# Side-chain replacements in a nanobody against the Neuropilin-1 MAM domain

The target is the MAM domain of Neuropilin-1 from Xenopus laevis.

Target sequence: HSDLDCKFGWGSQKTVCNWQHDISSDLKWAVLNSKTGPVQDHTGDGNFIYSEADERHEGRAARLMSPVVSSSRSAHCLTFWYHMDGSHVGTLSIKLKYEMEEDFDQTLWTVSGNQGDQWKEARVVLHKTMKQYQVIVEGTVGKGSAGGIAVDDIIIANHISPSQCRA

Starting nanobody, numbered sequentially rather than by an antibody scheme: QWQLVESGGGLVQAGGSLRLSCTASGRISTLIVVGWYRQTAGNEREWVAYIDYDGRTKYADSVKGRFTISRDNAKNTVYLQMNSLKPEDTAVYYCAASLNAYGEDFENYEFPSWGQGTPVTVSS

Here is the predicted structure of the unmutated complex.
């Protein structure tokens, strides 16, 4: 169990758990339900966050920020599932925002463009550091009016070693 | 599957320059951290330089001021510009890369993927 875990709720219970929307960003991730959203969540029944391609917002970003992580004496494996289908899909990035370093995010992992009509699992190492940080889930809007970026099931997987996480 | 491919090595006179390239082939995957290493016969590989996705760089003291690492994220390619070359820079140069950043200490990065190497010979 981790304060970073979020499955975004289910049914009408829409939540971003302990995460916060970045109020300085141009856009917000929407929490969608599998029954009303453009895709099912990867388990078929829950909610997920979604950033839709929209020509009016091309290049703008939605940022979801974790609780502050005070320090980490060991590496952790952040896992999540993502769906990025369409020629108009933008960029999904996982970043660390360090609390003591202004205007600086460290990009840990990123993918851009069409990834096919399937949910994929991502594993991102949250490395050991004495610095305080927040994890940022960032979606940058692509061109056009079709496609988008979905993210589900953000979990700190304590059973996955750092070397397994890098796979 | 994907592989790292180095290019740009060769023979050069002392004082000259070479530009090495490191490109991922195969699936389209973003290189997050890239390091350059070099190895002479009978010795372990030695770290030369690193660059991360955000453009931060670090250099070994032996090459600082002479080598510049850079990247073109659109081409998924990293370059090592080697100026003022010395005979002691003679080595096989390897790039190594990760699709994930997992530390602040680039010198001790454990990379999952390595190139085949490109030889550089600097004649006196």

Every structure and outcome described here is a computed prediction, plausible but untested by experiment.

1. Problem: The binder's G103, in CDR3, only grazes the target's Q106 and H127. What does the replacement G103H do? Solution: This candidate is expected to be a weaker binder than the start, which remains the running best. Histidine rests more fully against Q106 and H127, and the binder's R56 gains polar contacts, but the binder's E104 loses its contact with H127 and its hydrogen bond to target T129. The bulky ring may displace its neighbour.

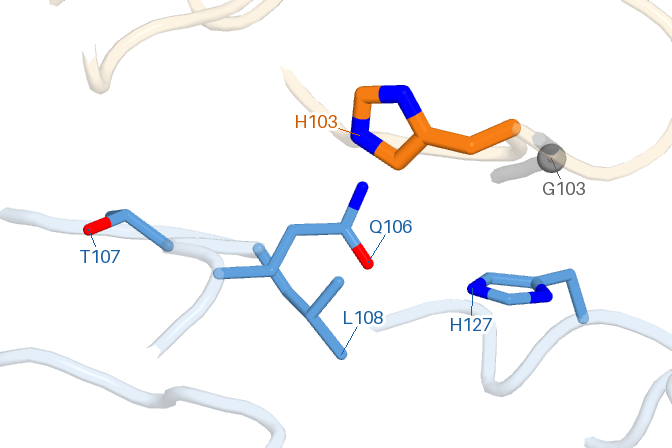
G103H beside target Q106, T107, L108 and H127, with the old side chain in gray, the new one in orange and target residues in blue. Only one of the repeated predictions is pictured each time, with dashes for its possible hydrogen bonds; the text follows the consensus of the predictions, so the two can differ.

2. Problem: In the binder, R56 of CDR2 leans on target F104, while E104 of CDR3 touches target H127 and K131 and hydrogen-bonds to T129. How does R56F + E104Y fare? Solution: A much weaker binder is expected, and neither replacement is kept. The candidate has no reliable placement on the target. Trading charged side chains for aromatic rings may disrupt polar interactions, but this pair alone cannot show which replacement is responsible.

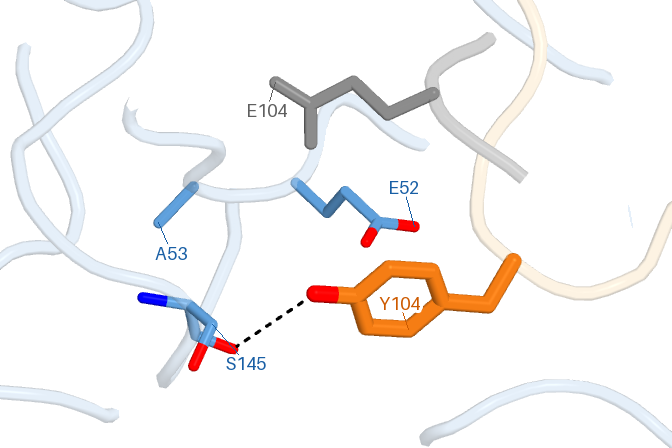
E104Y with target E52, A53 and S145, the old binder overlaid on the new pose.

3. Problem: The binder's N100, in CDR3, touches target V124. What happens when N100Q lengthens it by one carbon? Solution: The candidate is expected to be a much stronger binder and becomes the running best. Q100 keeps the V124 contact, adds target W109 and hydrogen-bonds to the target backbone at R123 and V125. The extra length probably brings the amide within reach of backbone groups along this strand.

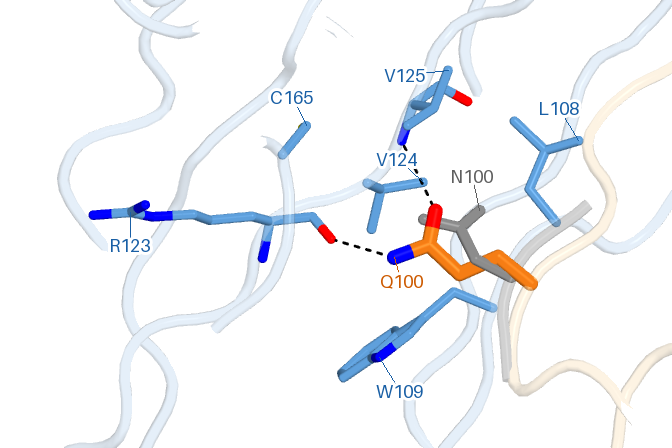
N100Q among target W109, R123, V124 and V125.

4. Problem: The binder's Q100 now lies against target W109 and V124 and bonds to the backbone of R123 and V125. What comes of Q100L? Solution: It is expected to be a weaker binder than the running best, so glutamine stays. Leucine still meets W109 and V124, but its side chain cannot form hydrogen bonds. This suggests that nonpolar contact supplies only part of what glutamine offers here.

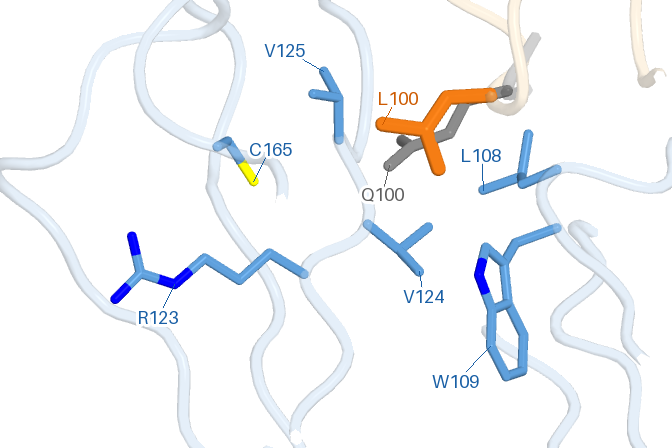
Q100L with target W109, R123, V124 and V125.

5. Problem: In CDR1, the binder's I32 sits against target L108 and W109. Does moving its branch point with I32L matter? Solution: The result is expected to be a much weaker binder, and I32 is retained. Leucine touches the same residues plus target T107, but the binder's D54 loses its close fit against T107 and its Q100 slips off target V124. Isoleucine's shape may set how the nanobody seats, so that even an isomer shifts other contacts.

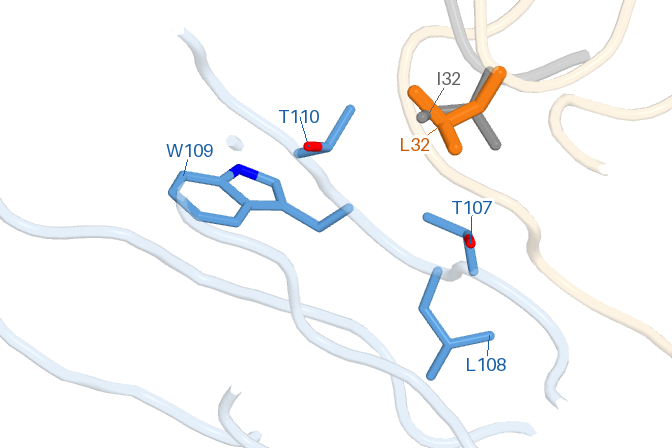
I32L against target T107, L108, W109 and T110.

6. Problem: The binder's E104 hydrogen-bonds to T129 in a target loop and touches K131. What does shortening it with E104D do? Solution: This candidate is expected to be a slightly weaker binder and is set aside. Aspartate keeps the T129 bond and touches target Y98 and H127 instead of K131, while the binder's Q100 and Y102 lose contact with target V124 and V125, respectively. The shorter acid may tug CDR3 a little out of place.

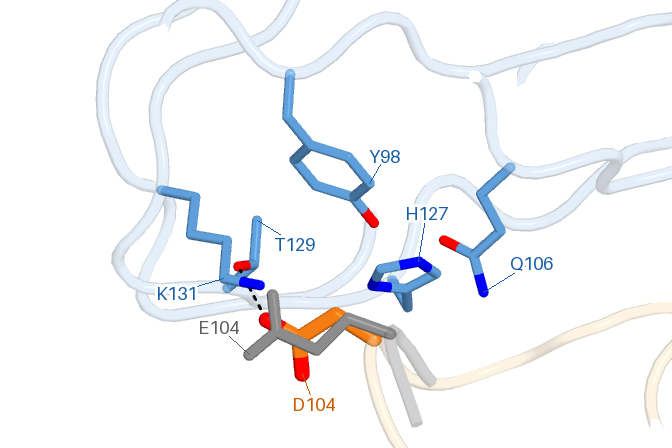
E104D near target Y98, H127, T129 and K131.

7. Problem: The binder's D54, in CDR2, touches target Q106 and T107 and hydrogen-bonds to both the backbone and side chain of T107. How does the charge reversal D54R turn out? Solution: It is expected to give a much weaker binder, leaving the running best unchanged. No dependable bound arrangement emerges. A short carboxylate can accept hydrogen bonds from threonine's backbone and hydroxyl, a job that the long, donating side chain of arginine probably cannot take over.

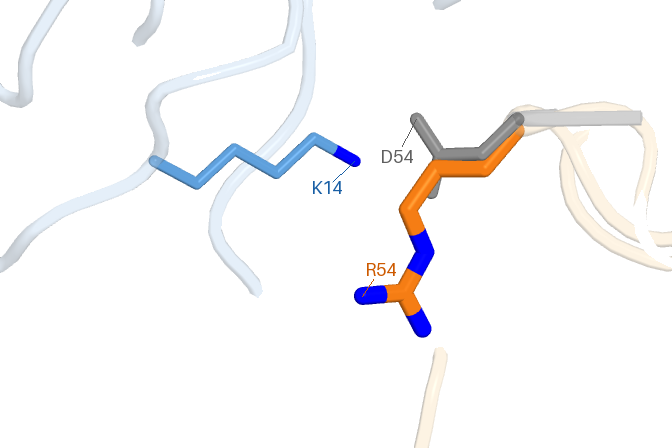
D54R with target K14, the old binder overlaid on the new pose.

8. Problem: In the running best, the backbone of G103 hydrogen-bonds to target Q106, while E104 bonds to target T129 and touches K131. What follows from G103N + E104T? Solution: The pair is expected to make a much weaker binder and is dropped. N103 reaches target L96, L126 and H127 and bonds to the H127 backbone, while T104 touches H127 without bonding to T129. The binder's T30, I32 and D54 lose close contact with target T110, W109 and T107, respectively. The new CDR3 contacts may come at the other loops' expense.

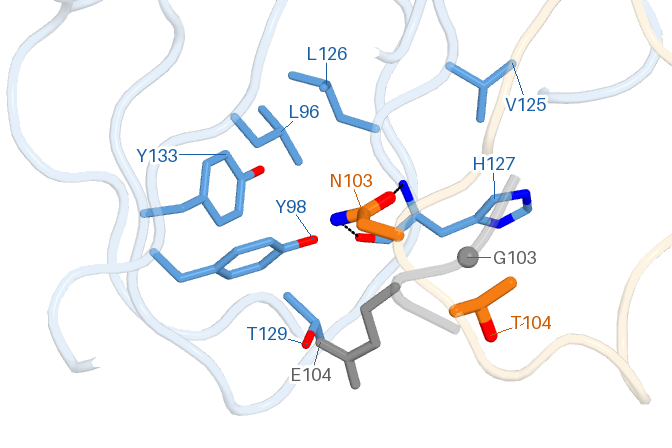
G103N + E104T among target L96, L126, H127 and T129.

9. Problem: What does G103N do alone, replacing the binder glycine whose backbone bonds to target Q106? Solution: A much weaker binder is again expected, so the running best stands. Asparagine nestles against target L96, L126 and H127 and forms hydrogen bonds with Y98, H127 and Y133. Yet the binder's T30 and I32 again part from target T110 and W109, and Q100 leaves target V124. G103N is thus enough for a large setback without E104T, perhaps because its local gains tilt the whole nanobody.

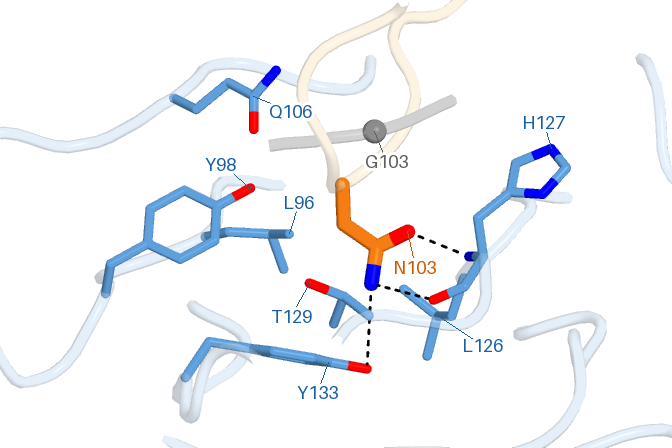
G103N with target L96, Y98, Q106, L126, H127 and Y133, the old binder overlaid on the new pose.

10. Problem: The binder's G103 still has its backbone bond to target Q106. How does G103S compare? Solution: This candidate is expected to be a stronger binder, and the running best now carries N100Q + G103S. Serine only brushes target H127 and the Q106 bond is no longer seen, so the contacts do not explain the gain. One possibility is that serine steadies the loop while being small enough to avoid the rearrangements seen with histidine and asparagine.

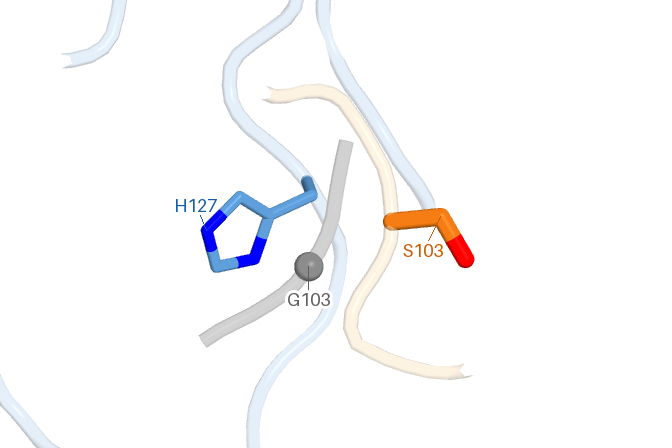
G103S beside target H127.

11. Problem: With S103 in place, the binder's Q100 still touches target W109 and V124 and bonds to the backbone of R123 and V125. What does Q100L do in this setting? Solution: Here it is expected to yield a much weaker binder, and Q100 is kept. Leucine holds on to W109 alone, and the binder's Y102 loses contact with target R166. Both tests of leucine point to the amide's hydrogen bonds as a likely anchor for CDR3.

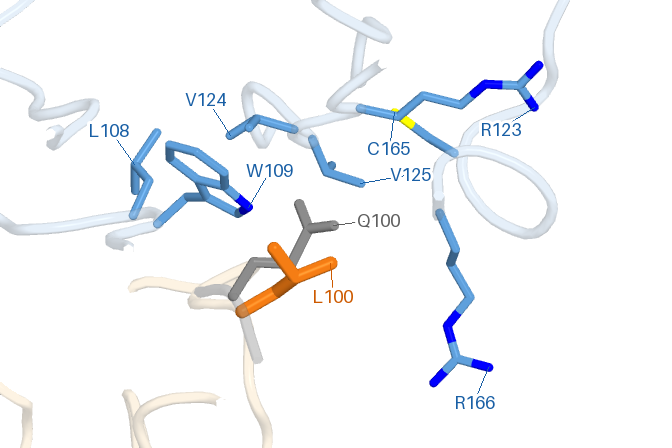
Q100L with target W109, R123, V124, V125 and R166.

12. Problem: The binder's R56 rests on the ring of target F104. What is the effect of R56F by itself? Solution: The candidate is expected to be a much weaker binder and is not carried forward. Its position on the target is too uncertain to read contacts from. Although pairing aromatic rings sounds attractive, target F104 is flanked by the acidic D103 and D105, which may favor a polar partner.

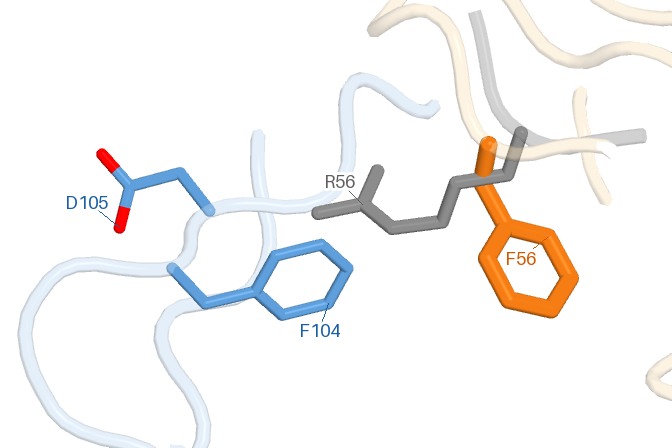
R56F near target F104 and D105.

13. Problem: In the running best, I32 lies across target T107, L108 and W109. How does I32H fare? Solution: A much weaker binder is expected, so isoleucine stays. The prediction settles on no trustworthy complex. A flat, polar ring is probably a poor match for the greasy patch at L108 and W109, and the earlier leucine result suggests that shape matters here as well as hydrophobicity.

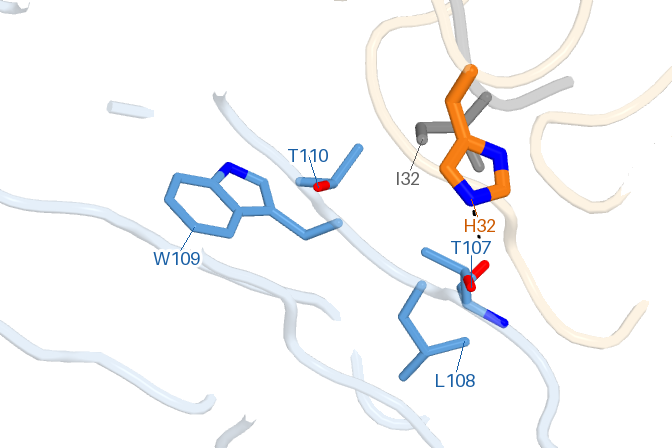
I32H with target T107, L108, W109 and T110.

14. Problem: In the binder's CDR3, A101 touches target L108 and shares a backbone hydrogen bond with it, while P112 has no consistent target contact. What does A101V + P112D bring? Solution: It is expected to be a stronger binder, and both replacements join the running best. V101 touches target Q106, L108 and H127, though the backbone bond is no longer seen. D112 forms a salt bridge with target R166, which also gains a hydrogen bond to the backbone of the binder's E110. Fuller packing, charge pairing or both could be responsible, since neither replacement is tested alone.

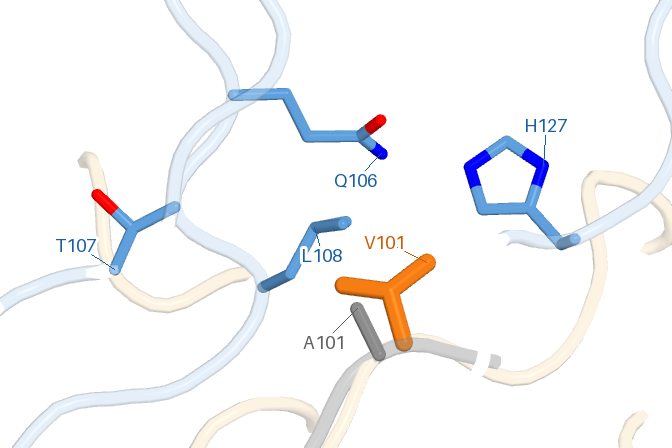
A101V among target Q106, T107, L108 and H127.

15. Problem: The binder's R56 now touches target F104 and hydrogen-bonds to the backbone of D105. What changes with R56K? Solution: This candidate is expected to bind about as well as the running best, which keeps R56. Lysine only skims target E101 and F104, while the binder's I32 and D54 settle against target T107. The D105 bond appears dispensable, or these small gains offset its loss.

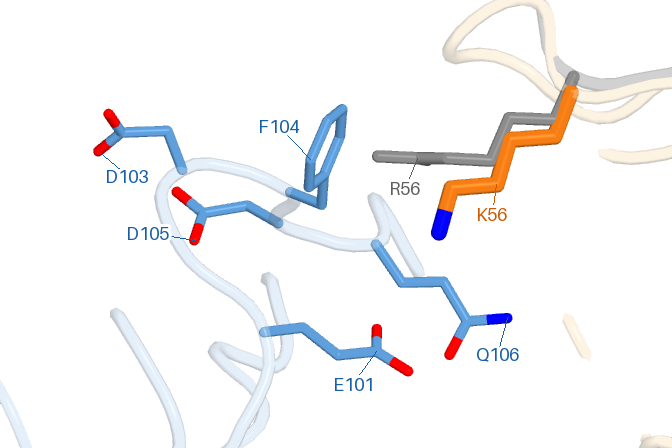
R56K near target E101, F104 and D105.

16. Problem: The binder's V101 contacts target Q106, L108 and H127. What does the larger side chain of V101L do? Solution: A binder of similar strength is expected, and valine remains. Leucine keeps Q106 and L108 and restores the backbone bond to L108, but gives up H127. The binder's E104 switches its hydrogen bond from target T129 to Y98, and its E110 loses a salt bridge with target R166. Gains and losses seem to cancel.

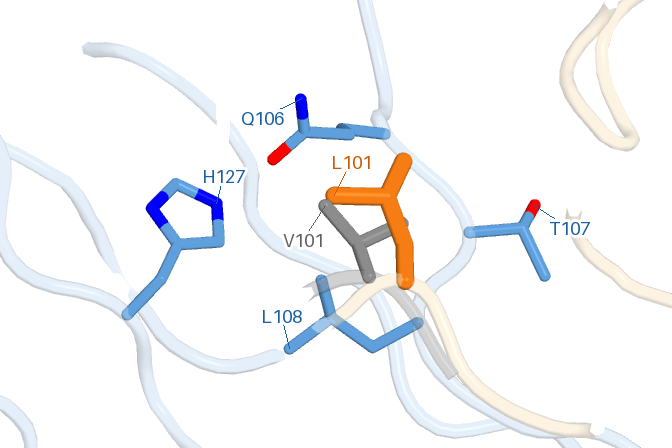
V101L with target Q106, T107, L108 and H127.

17. Problem: What happens when R56N removes the charge from the binder residue that touches target F104 and bonds to the D105 backbone? Solution: Binding is expected to be essentially unchanged, and the running best stays as it is. Asparagine still meets F104 but lacks the D105 bond. The binder's L99 and Y102 pick up contacts with target A167, while E110 loses its salt bridge to target R166. Taken with lysine and phenylalanine, this suggests that polarity matters more here than positive charge.

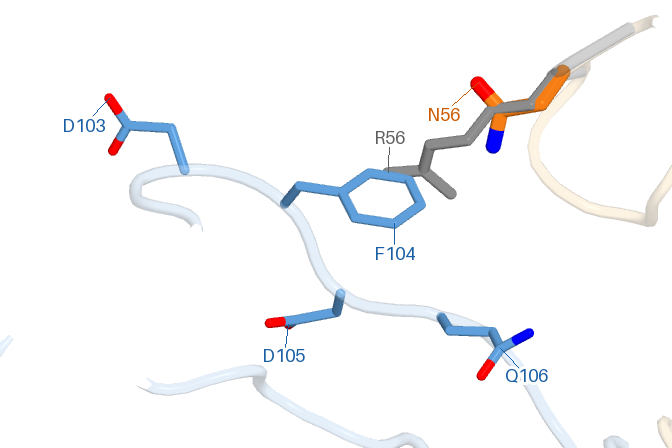
R56N beside target D103, F104, D105 and Q106.

The best design overall carries N100Q + A101V + G103S + P112D. It is expected to be a much stronger binder than the start, and its interface is predicted with confidence.

Final sequence: QWQLVESGGGLVQAGGSLRLSCTASGRISTLIVVGWYRQTAGNEREWVAYIDYDGRTKYADSVKGRFTISRDNAKNTVYLQMNSLKPEDTAVYYCAASLQVYSEDFENYEFDSWGQGTPVTVSS

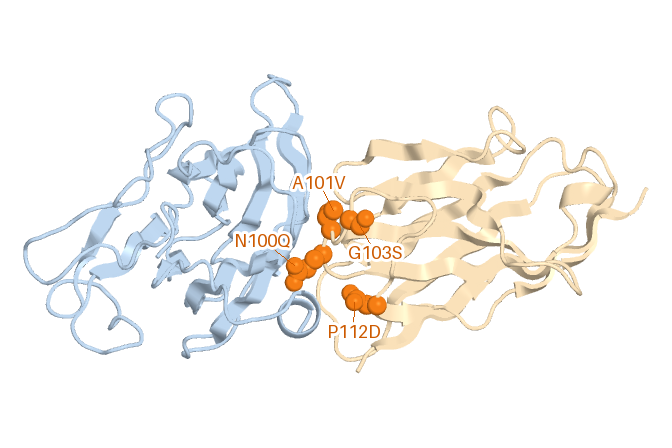
The final complex, with the target in pale blue, the binder in pale orange and the side chains that differ from the start as orange spheres.

What does this target want from a binder? The predictions favor one that holds the target strand from F104 to T110 with CDR1 and CDR2, while CDR3 reaches the stretch from R123 to T129 and the helical R166. In the binder's first two loops, that means isoleucine at 32 against target L108 and W109, and a short hydrogen-bond acceptor, D54, at target T107, with the binder's T30 and Y53 alongside. Position 56 accepts polar arginine, lysine or asparagine.

In CDR3, the clearest predicted preference is glutamine at 100, long enough to bond to the target backbone. The predictions also favor a small serine at 103 and, slightly, glutamate over aspartate at 104. Valine and leucine serve about equally at 101, and the binder's Y102, E110 and D112 gather around target R166, though the benefit of D112 is seen only together with V101.

The replacements to avoid, by these predictions, are leucine or histidine at 32, arginine at 54, phenylalanine at 56, leucine at 100, and histidine or asparagine at 103. Extra contacts at one residue count for little when the rest of the modelled interface loosens to make room for them.